# Fitting an antibody to a loop and its neighboring helices

How does one binder satisfy exposed backbone, oily side chains and charges all at once? That is the problem posed by this site on a DUF2200 domain-containing protein from Cyclobacterium qasimii. The binder is an antibody Fv, numbered sequentially along each chain.

Target: MHQVIEWLTGYDEKQQQALIASKATFETFFQQATLNPNVHLIKGLICGYRVEEITNQLTQQVRWLNKLVDELAKGKKMEKIMRVN

Starting design: VH: EVQLVESGGGVVQPGRSLRLSCAASGFTFSSSHMHWVRQAPGKGLEWVAVIWYDGSEKYYADSVKGRFTISRDNSKSTLYLQMNNLRAEDTAVYYCAREELLESGSESLLSQVLDYWGQGTLVTVSS VL: QSVLTQPPSVSAAPGQKVTISCSGSSSIILFYEISWYQQLPGTAPKLLIYDNSSRLSGIPDRFSGSKSGTSATLGITGLQTGDEADYYCGTALSSDEPYVFGGGTKLTVL

Predicted complex (target, then binder):
């Protein structure tokens, strides 16, 4: 879990715990993130929509997170979750 | 006024088939994903299936995969559920529901909801 | 086994307040938007709350939603006998199960 969030957002485990403890909004969470440059490679269905087709920026960022978390829960290998160019 | 009206429910024996319809009006049917949700007597809601606005994608709960087929005819604003090889555990009220994307006032996040539901049609599978 | 767990029932007197919980894994509660649905006796479900705390237009402000830790909560104040219903939480979820409901909670107003 923490590794996937770090890949996506640049937050290390301590930063992740602090954001959760402070009850940061998704807007704050993503506004302060250093998004992985390969996020455009995240594609596919999550929450009933294709993530690559979402145009609202905050919604797409949250769905990137949801997509990676779902892949981890389904046992996808970490090297497949962490997209490479 | 958004309206969803289910029909086609009835009493059937196990192993038989039934086809449900949901007539939609008051919105642009071809712009919305549509769902079937069922509720066994005295039980909770169980999501059954979704079909995308253009019919291009279909997804099913594990309990109905291979037996149920969701479909739509956008020219008639009608959603369908073909139910084959019915079992006693399929006995339920079947609802059609519209999916919508609603913006939160606090974060500008678009959330998927089931904002309009039909009144349901009862399917009873009994020997 | 529901992904979202609710108590089977809650009760309170008219005019009182009640809360209904919706529990799940931290990955679901932290990262997904929770909606709440009301089902009055003999009727179809109706959307009340979306995105954890946003009320649908026309829903009285005595209905509220919040989220903390591993659970989401529907709060109802100033209970009326007409609030007696089943309440469900729900969320859009995974690639192969796009929507899911909690098991439901029966509210009795005594």
């Amino acid at each position: 879990m923490h590794q996937v969030i770090e890949w996506l957002t640049g937050y290390d485990e301590k930063q992740q715990q602090a954001l959760i403890a402070s009850k940061a909004t998704f807007e704050t969470f993503f506004q302060q993130a250093t998004l992985n440059p390969n996020v455009h490679l995240i594609k596919g269905l999550i929450c009933g929509y294709r993530v690559e087709e979402i145009t609202n920026q905050l919604t797409q960022q949250v769905r990137w997170l949801n997509k990676l978390v779902d892949e981890l829960a389904k046992g996808k290998k970490m090297e497949k979750i962490m997209r490479v160019n | 006024e958004v309206q969803l009206v289910e029909s086609g429910g009835g009493v059937v024996q196990p192993g038989r088939s039934l086809r449900l319809s949901c007539a939609a009006s008051g919105f642009t049917f071809s712009s919305s994903h549509m769902h079937w949700v069922r509720q066994a007597p005295g039980k909770g809601l169980e999501w059954v299936a979704v079909i995308w606005y253009d019919g291009s994608e279909k997804y099913y709960a594990d309990s109905v995969k291979g037996r149920f087929t969701i479909s739509r005819d956008n020219s008639k604003s009608t959603l369908y559920l073909q139910m084959n090889n019915l079992r006693a555990e399929d006995t339920a009220v079947y609802y059609c529901a519209r999916e919508e994307l609603l913006e939160s006032g606090s974060e500008s996040l678009l959330s998927q909801v089931l904002d309009y539901w039909g009144q349901g049609t009862l399917v009873t599978v009994s020997s | 086994q529901s992904v979202l767990t609710q108590p089977p029932s809650v009760s309170a007197a008219p005019g009182q307040k009640v809360t209904i919980s919706c529990s799940g894994s931290s990955s679901i509660i932290l990262f997904y938007e929770i909606s709440w649905y009301q089902q009055l006796p003999g009727t179809a479900p109706k959307l009340l709350i979306y995105d954890n705390s946003s009320r649908l237009s026309g829903i009285p402000d005595r209905f509220s939603g919040s989220k903390s830790g591993t659970s989401a909560t529907l709060g109802i104040t100033g209970l009326q006998t007409g609030d007696e219903a089943d309440y469900y939480c729900g969320t859009a979820l995974s690639s192969d199960e796009p929507y899911v409901f909690g098991g439901g909670t029966k509210l009795t107003v005594l």

A target loop presents Leu45, Cys47, Tyr49 and Arg50, while nearby helices offer nonpolar Val62 and Leu65 beside charged Arg63 and Asp70. Throughout, residues without a chain label belong to the target.

All structures and outcomes here are computed, not measured, and real binding may differ. Each variant is made from, and compared with, the working design, the best so far.

## The edges of the site

What happens with heavy-chain E57L/Y59N, both in CDR-H2?

Prediction: The variant binds more weakly. In the starting design, heavy-chain Glu57 forms a salt bridge with Arg50, and heavy-chain Tyr59 rests against Leu45. Leucine cannot pair with a charge, and asparagine offers little nonpolar surface. Either could matter, but the variant's placement is too uncertain to say.

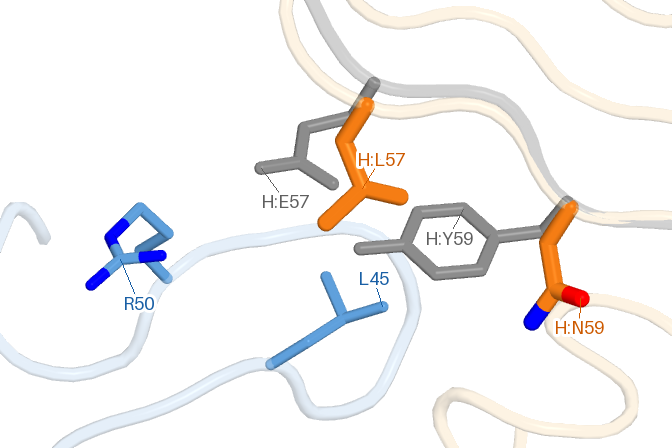
Heavy-chain E57L/Y59N near target Leu45 and Arg50, with old side chains gray, new ones orange and target residues blue. Throughout, dashed lines are the polar contacts of just the one model drawn; the text counts only contacts that most of the models share.

What about heavy-chain L110Y in CDR-H3 with light-chain S95T in CDR-L3?

Prediction: Binding is far less likely. Before the edits, heavy-chain Leu110 lies against Asn56 and hydrogen-bonds through its backbone to Thr59 and Arg63, while light-chain Ser95 touches Leu45. Added bulk might disturb either spot, but no reliable binding geometry emerges. The starting design stays.

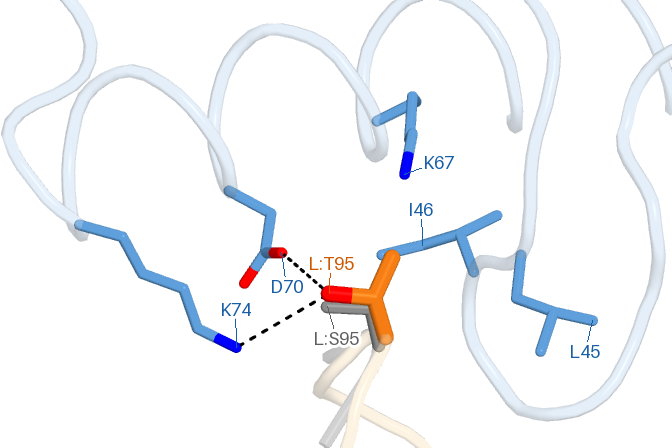
Light-chain S95T with target Leu45, Lys67, Asp70 and Lys74.

## Around Cys47 and Arg63

Does an aromatic ring suit CDR-L3, as in light-chain L93F?

Prediction: This edit is computed to be strongly favorable and enters the working design. Old and new residues make the same backbone-to-backbone hydrogen bond with Cys47, and light-chain Phe31 actually loses contact with Val69. The contacts do not explain the gain, although the ring may steady the antibody loop.

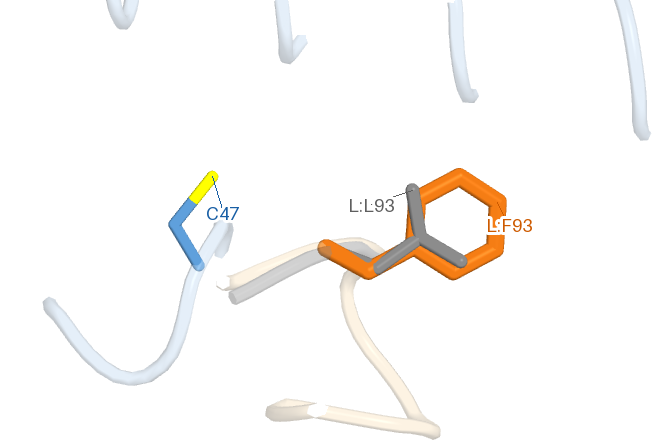
Light-chain L93F beside target Cys47.

How do two glutamines fare, heavy-chain L110Q and, in CDR-L1, light-chain E33Q?

Prediction: The variant is expected to bind more tightly, and both edits are kept. Heavy-chain Gln110 retains leucine's contacts and adds packing against Thr59. Light-chain Gln33 trades a salt bridge with Arg63 for a hydrogen bond. Neutral amides plausibly suit this polar patch, though neither edit can be credited alone.

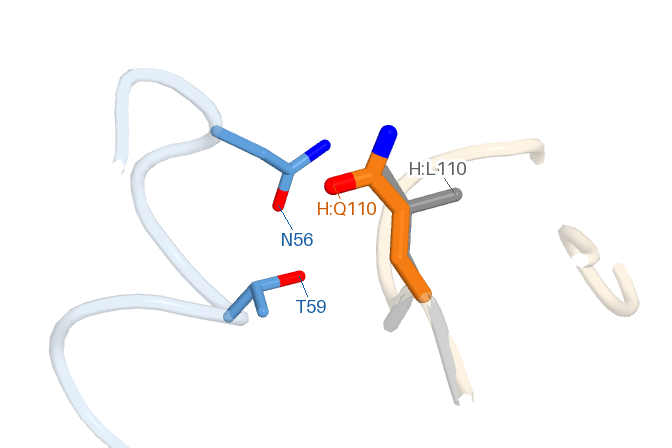
Heavy-chain L110Q with target Asn56 and Thr59.

What does one extra methyl group in CDR-L3 do, in light-chain S94T?

Prediction: It is unfavorable in the model. Serine only grazes the Cys47 region, Asp70 and Lys74, whereas threonine presses against Asp70. Light-chain Tyr32 also loses a hydrogen bond to the backbone of Asn66. The branched side chain may shift its neighbors, so an added contact need not help.

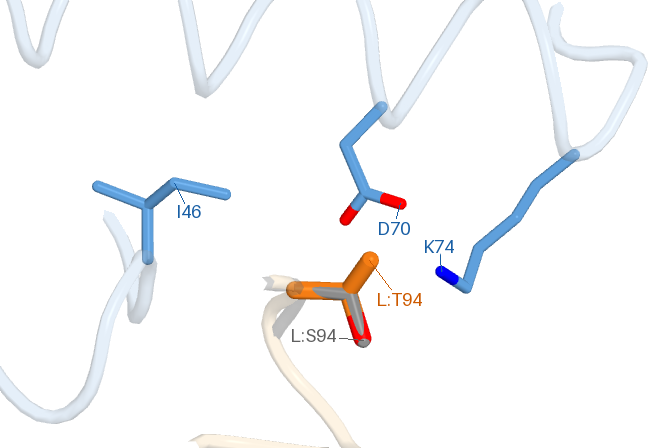
Light-chain S94T with target Ile46, Asp70 and Lys74.

Suppose Arg63 is offered different partners, through light-chain Q33M/A92E in CDR-L1 and CDR-L3?

Prediction: Modelled binding is much weaker. Methionine gives up glutamine's hydrogen bond to Arg63. Glutamate keeps alanine's contact with Cys47 and forms a salt bridge with Arg63, but heavy-chain His33 and Glu99 lose Tyr49, and heavy-chain Leu109 loses Val62. The bridge and a few peripheral gains apparently cannot repay that disruption.

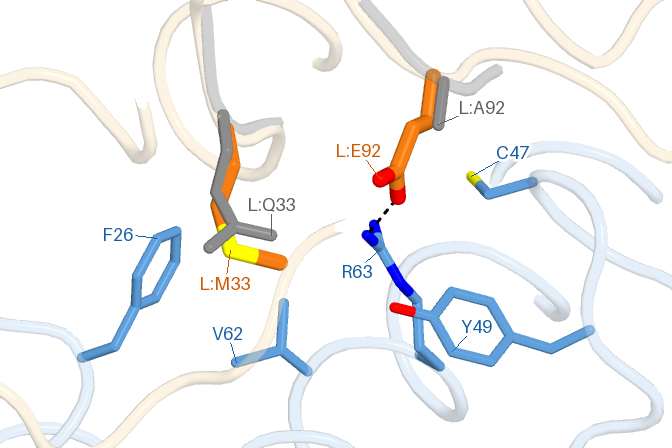
Light-chain Q33M/A92E with target Phe26, Cys47, Tyr49, Val62 and Arg63.

## Leu45 and the helix faces

Can aliphatic side chains serve near Leu45, with heavy-chain Y59L and light-chain S95I?

Prediction: Computed binding is about the same, and neither edit is adopted. Leucine covers Leu45 as tyrosine does. Isoleucine gives up serine's Leu45 contact and side-chain hydrogen bond to Asp70, packing against Lys67 and Asp70 instead. Heavy-chain Trp52 gains contacts while light-chain Tyr32 loses some, so the changes may cancel.

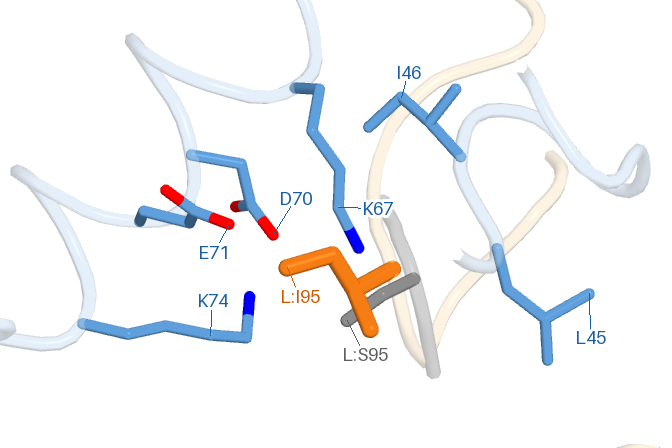
Light-chain S95I with target Leu45, Lys67, Asp70 and Lys74.

What if one side chain shrinks and another grows, in heavy-chain E57A/L109F?

Prediction: The model finds binding less likely. Alanine abandons the Arg50 salt bridge. In CDR-H3, phenylalanine keeps leucine's contacts with Leu58, Thr59 and Val62 but loses Phe26, and neighboring heavy-chain Gln110 loses its backbone hydrogen bond to Arg63. The missing charge, a poorly fitting ring, or both could be responsible.

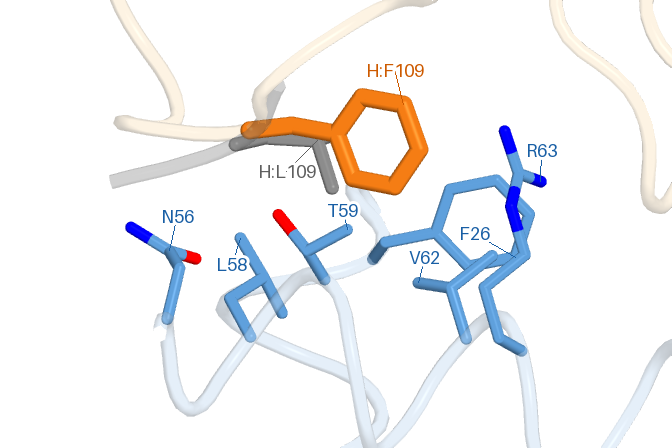
Heavy-chain L109F with target Phe26, Leu58, Thr59 and Val62.

How do polar rings behave near Leu45, with heavy-chain Y59H and light-chain S95Y?

Prediction: The pair is computed to be roughly neutral, leaving the working design unchanged. Histidine scarcely reaches Leu45, but heavy-chain Trp52 picks up that contact. The new tyrosine lies against Leu45 and Lys74, without serine's hydrogen bonds to Asp70. This edge seems to tolerate several arrangements.

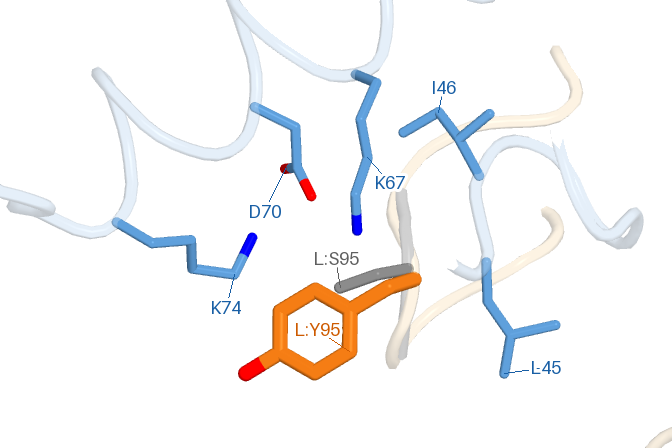
Light-chain S95Y with target Leu45, Asp70 and Lys74.

What follows from light-chain F31R/P98Y, in CDR-L1 and CDR-L3?

Prediction: The variant is far less likely to bind, and the model cannot place it with confidence. In the working design, light-chain Phe31 sits against Ile5 and Leu65, an unpromising home for arginine's charge. Light-chain Pro98 only brushes Cys47 and Gly48, but may shape its loop. Both explanations remain conjecture.

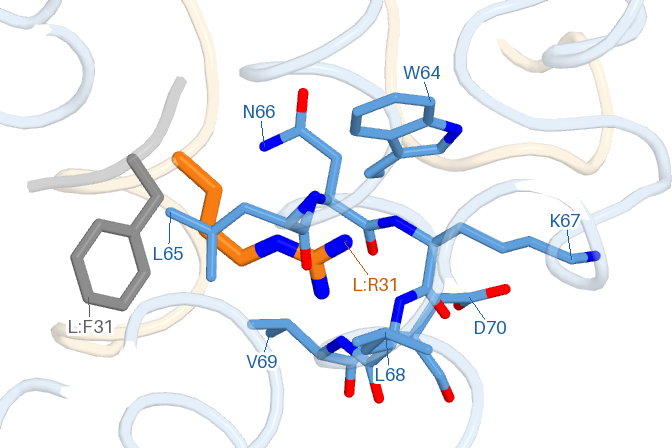
Light-chain F31R, overlaid on the working design's pose, with target Leu65, Asn66 and Val69.

## The light chain against Cys47

Can a long, positive side chain sit beside Cys47, as in light-chain A92K?

Prediction: The edit is computed to be highly unfavorable. Lysine touches Cys47 just as alanine does, but heavy-chain His33, Glu99 and Leu101 all lose Tyr49. Since the variant with glutamate here also loses Tyr49 contacts, size may matter more than the sign of the charge.

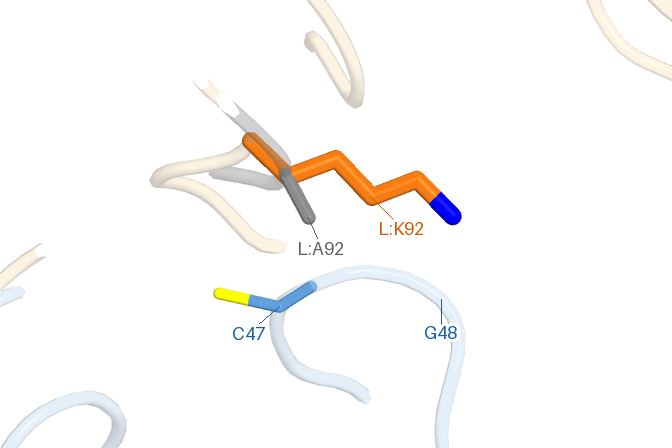
Light-chain A92K with target Cys47 and Gly48.

And a small, neutral one, light-chain A92S?

Prediction: Modelled binding weakens, though less severely. The Cys47 contact survives, yet heavy-chain His33 and Glu99 again lose Tyr49, and heavy-chain Gln112 loses its hydrogen bond to Arg63. Even an added hydroxyl seems to disturb this spot.

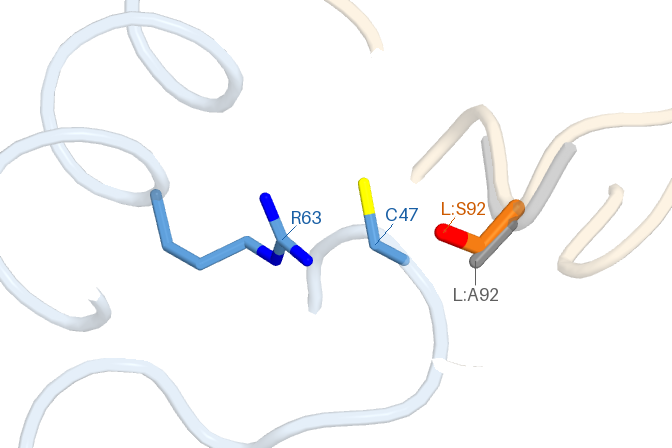
Light-chain A92S with target Cys47 and Arg63.

What happens when leucine returns beside a glycine, in light-chain F93L/S94G?

Prediction: Much weaker binding is expected. The backbone hydrogen bond with Cys47 moves from light-chain position 93 to the glycine, and light-chain Ser95 loses its backbone bond to Asp70 while gaining a bond to Lys74. Undoing the favorable L93F probably contributes, and glycine may loosen the loop further.

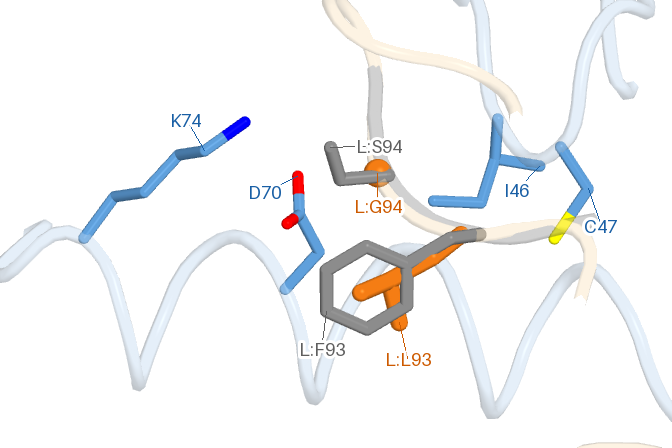
Light-chain F93L/S94G with target Ile46, Cys47, Asp70 and Lys74.

Where does light-chain F93M/P98S leave CDR-L3?

Prediction: By the model, this variant is much less likely to bind. Methionine only skims Cys47, without the backbone hydrogen bond, and serine loses proline's faint touch on the target. Contacts gained elsewhere do not compensate. Both edits replace rings with more flexible residues, which may leave the loop poorly organized.

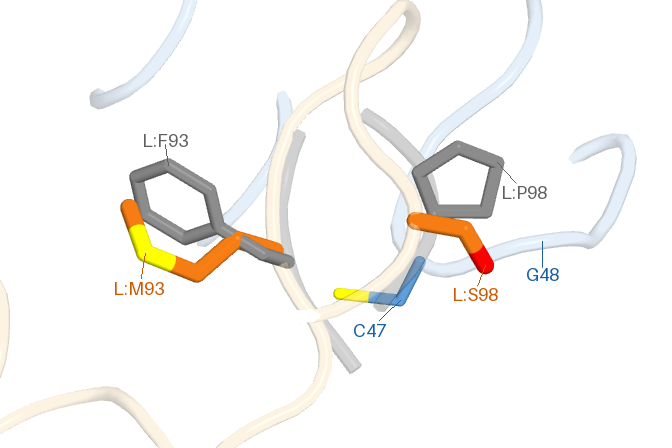
Light-chain F93M/P98S with target Cys47 and Gly48.

What do two acids do here, in light-chain Y32E/F93D?

Prediction: They are strongly unfavorable in the calculation, which yields no trustworthy placement. The original tyrosine, in CDR-L1, lies against Cys47 and Asn66, while the phenylalanine's backbone bonds to Cys47. Carboxylates would remove aromatic surface and be costly to shield from water, a plausible but unconfirmed cause.

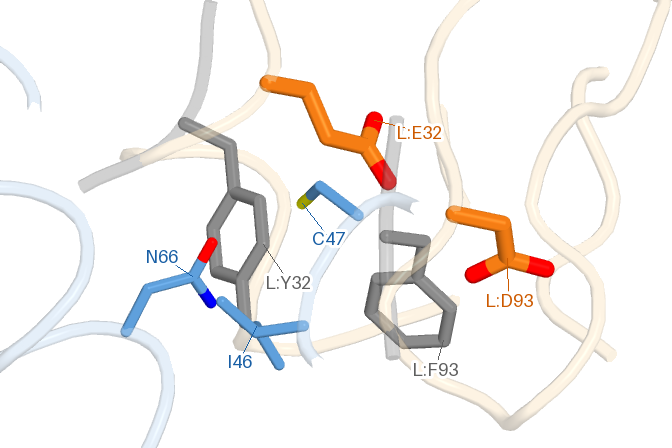
Light-chain Y32E/F93D with target Ile46, Cys47 and Asn66.

## The nonpolar contacts

How do branched side chains compare with rings, given heavy-chain H33I in CDR-H1 and light-chain F31L?

Prediction: The variant is predicted to bind more weakly. Isoleucine preserves histidine's contact with Tyr49. Leucine keeps Leu65 and the backbone hydrogen bond to Asn66, but exchanges Ile5 for Val69. Flat rings may fit these surfaces better, though the two edits cannot be separated.

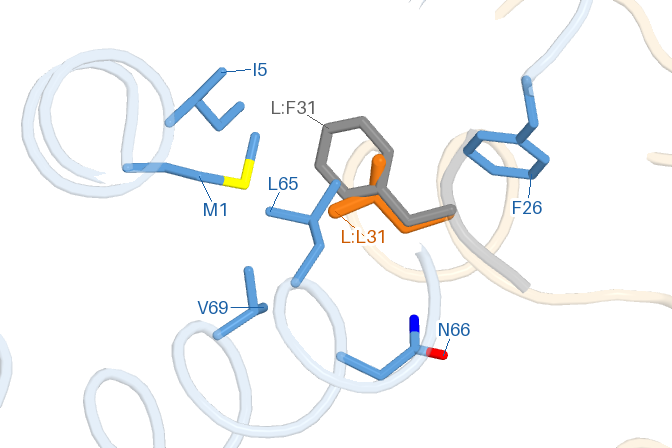
Light-chain F31L with target Ile5, Leu65, Asn66 and Val69.

What comes of replacing two tyrosines, through heavy-chain Y59L and light-chain Y32F?

Prediction: Tighter binding is predicted, and both edits join the working design. Leucine still covers Leu45. Phenylalanine lacks tyrosine's hydrogen bond to the Asn66 backbone, but packs against Cys47, Asn66 and now Val69. Heavy-chain Trp52 gains Leu45 and Tyr49, and light-chain Ser94 gains a backbone hydrogen bond with Cys47. Better nonpolar packing may explain the result. Y59L also appears in an earlier, neutral pair, which hints at Y32F without isolating it.

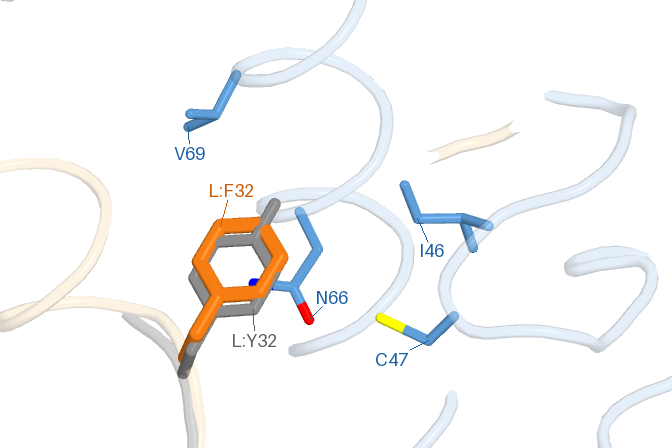
Light-chain Y32F with target Cys47, Asn66 and Val69.

What if one leucine goes and another arrives, with heavy-chain L109T and light-chain A92L?

Prediction: The combination is computed to be unfavorable. The shorter threonine keeps Phe26 and Leu58 but no longer reaches Thr59 or Val62. The new leucine still touches Cys47, yet light-chain Phe93 loses its backbone bond there and heavy-chain Leu101 loses Tyr49. One spot may be underfilled and the other crowded.

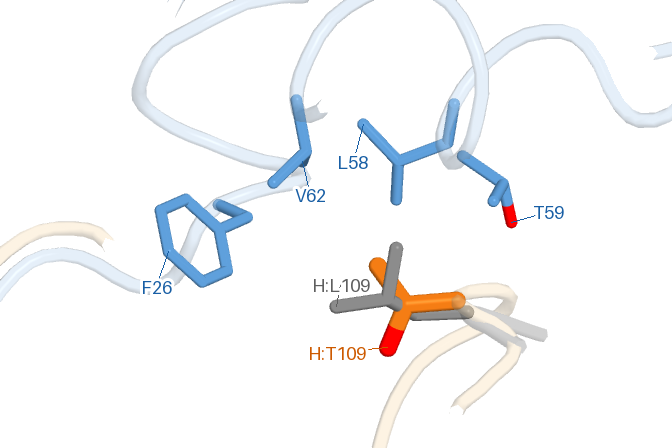
Heavy-chain L109T with target Phe26, Leu58, Thr59 and Val62.

## What this target wants

The best design carries heavy-chain Y59L/L110Q and light-chain Y32F/E33Q/L93F. It is predicted to bind far more tightly than the start, with a confidently modelled interface.

Final design: VH: EVQLVESGGGVVQPGRSLRLSCAASGFTFSSSHMHWVRQAPGKGLEWVAVIWYDGSEKLYADSVKGRFTISRDNSKSTLYLQMNNLRAEDTAVYYCAREELLESGSESLQSQVLDYWGQGTLVTVSS VL: QSVLTQPPSVSAAPGQKVTISCSGSSSIILFFQISWYQQLPGTAPKLLIYDNSSRLSGIPDRFSGSKSGTSATLGITGLQTGDEADYYCGTAFSSDEPYVFGGGTKLTVL

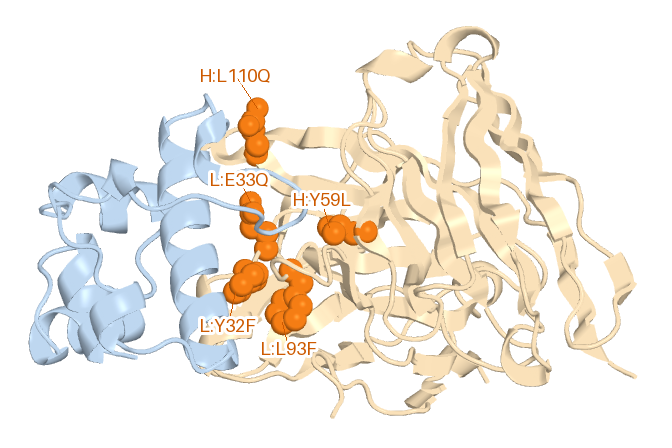
The whole final complex, with the target pale blue, the binder pale orange and side chains that differ from the start as orange spheres.

The predictions favor holding the target loop from both chains. Light-chain Phe93 and Ser94 bond backbone to backbone with Cys47, while heavy-chain His33, Trp52, Glu99, Leu101 and Gln112 surround Tyr49. The clearest preferences, supported by single edits, are all in the light chain: phenylalanine at 93, alanine at 92, and serine over threonine at 94.

Paired edits suggest the rest. The helices favor nonpolar partners, namely light-chain Phe31 and Phe32 and heavy-chain Leu109. Glutamines at heavy-chain 110 and light-chain 33 suit the polar patch around Arg63, and heavy-chain Glu57 appears worth keeping for Arg50. Heavy-chain 59 and light-chain 95 look more permissive.

The predictions argue against anything larger than alanine at light-chain 92, charges in place of the light-chain aromatic rings, and added flexibility in CDR-L3. They also caution against any new contact that comes at the expense of the hold on Tyr49.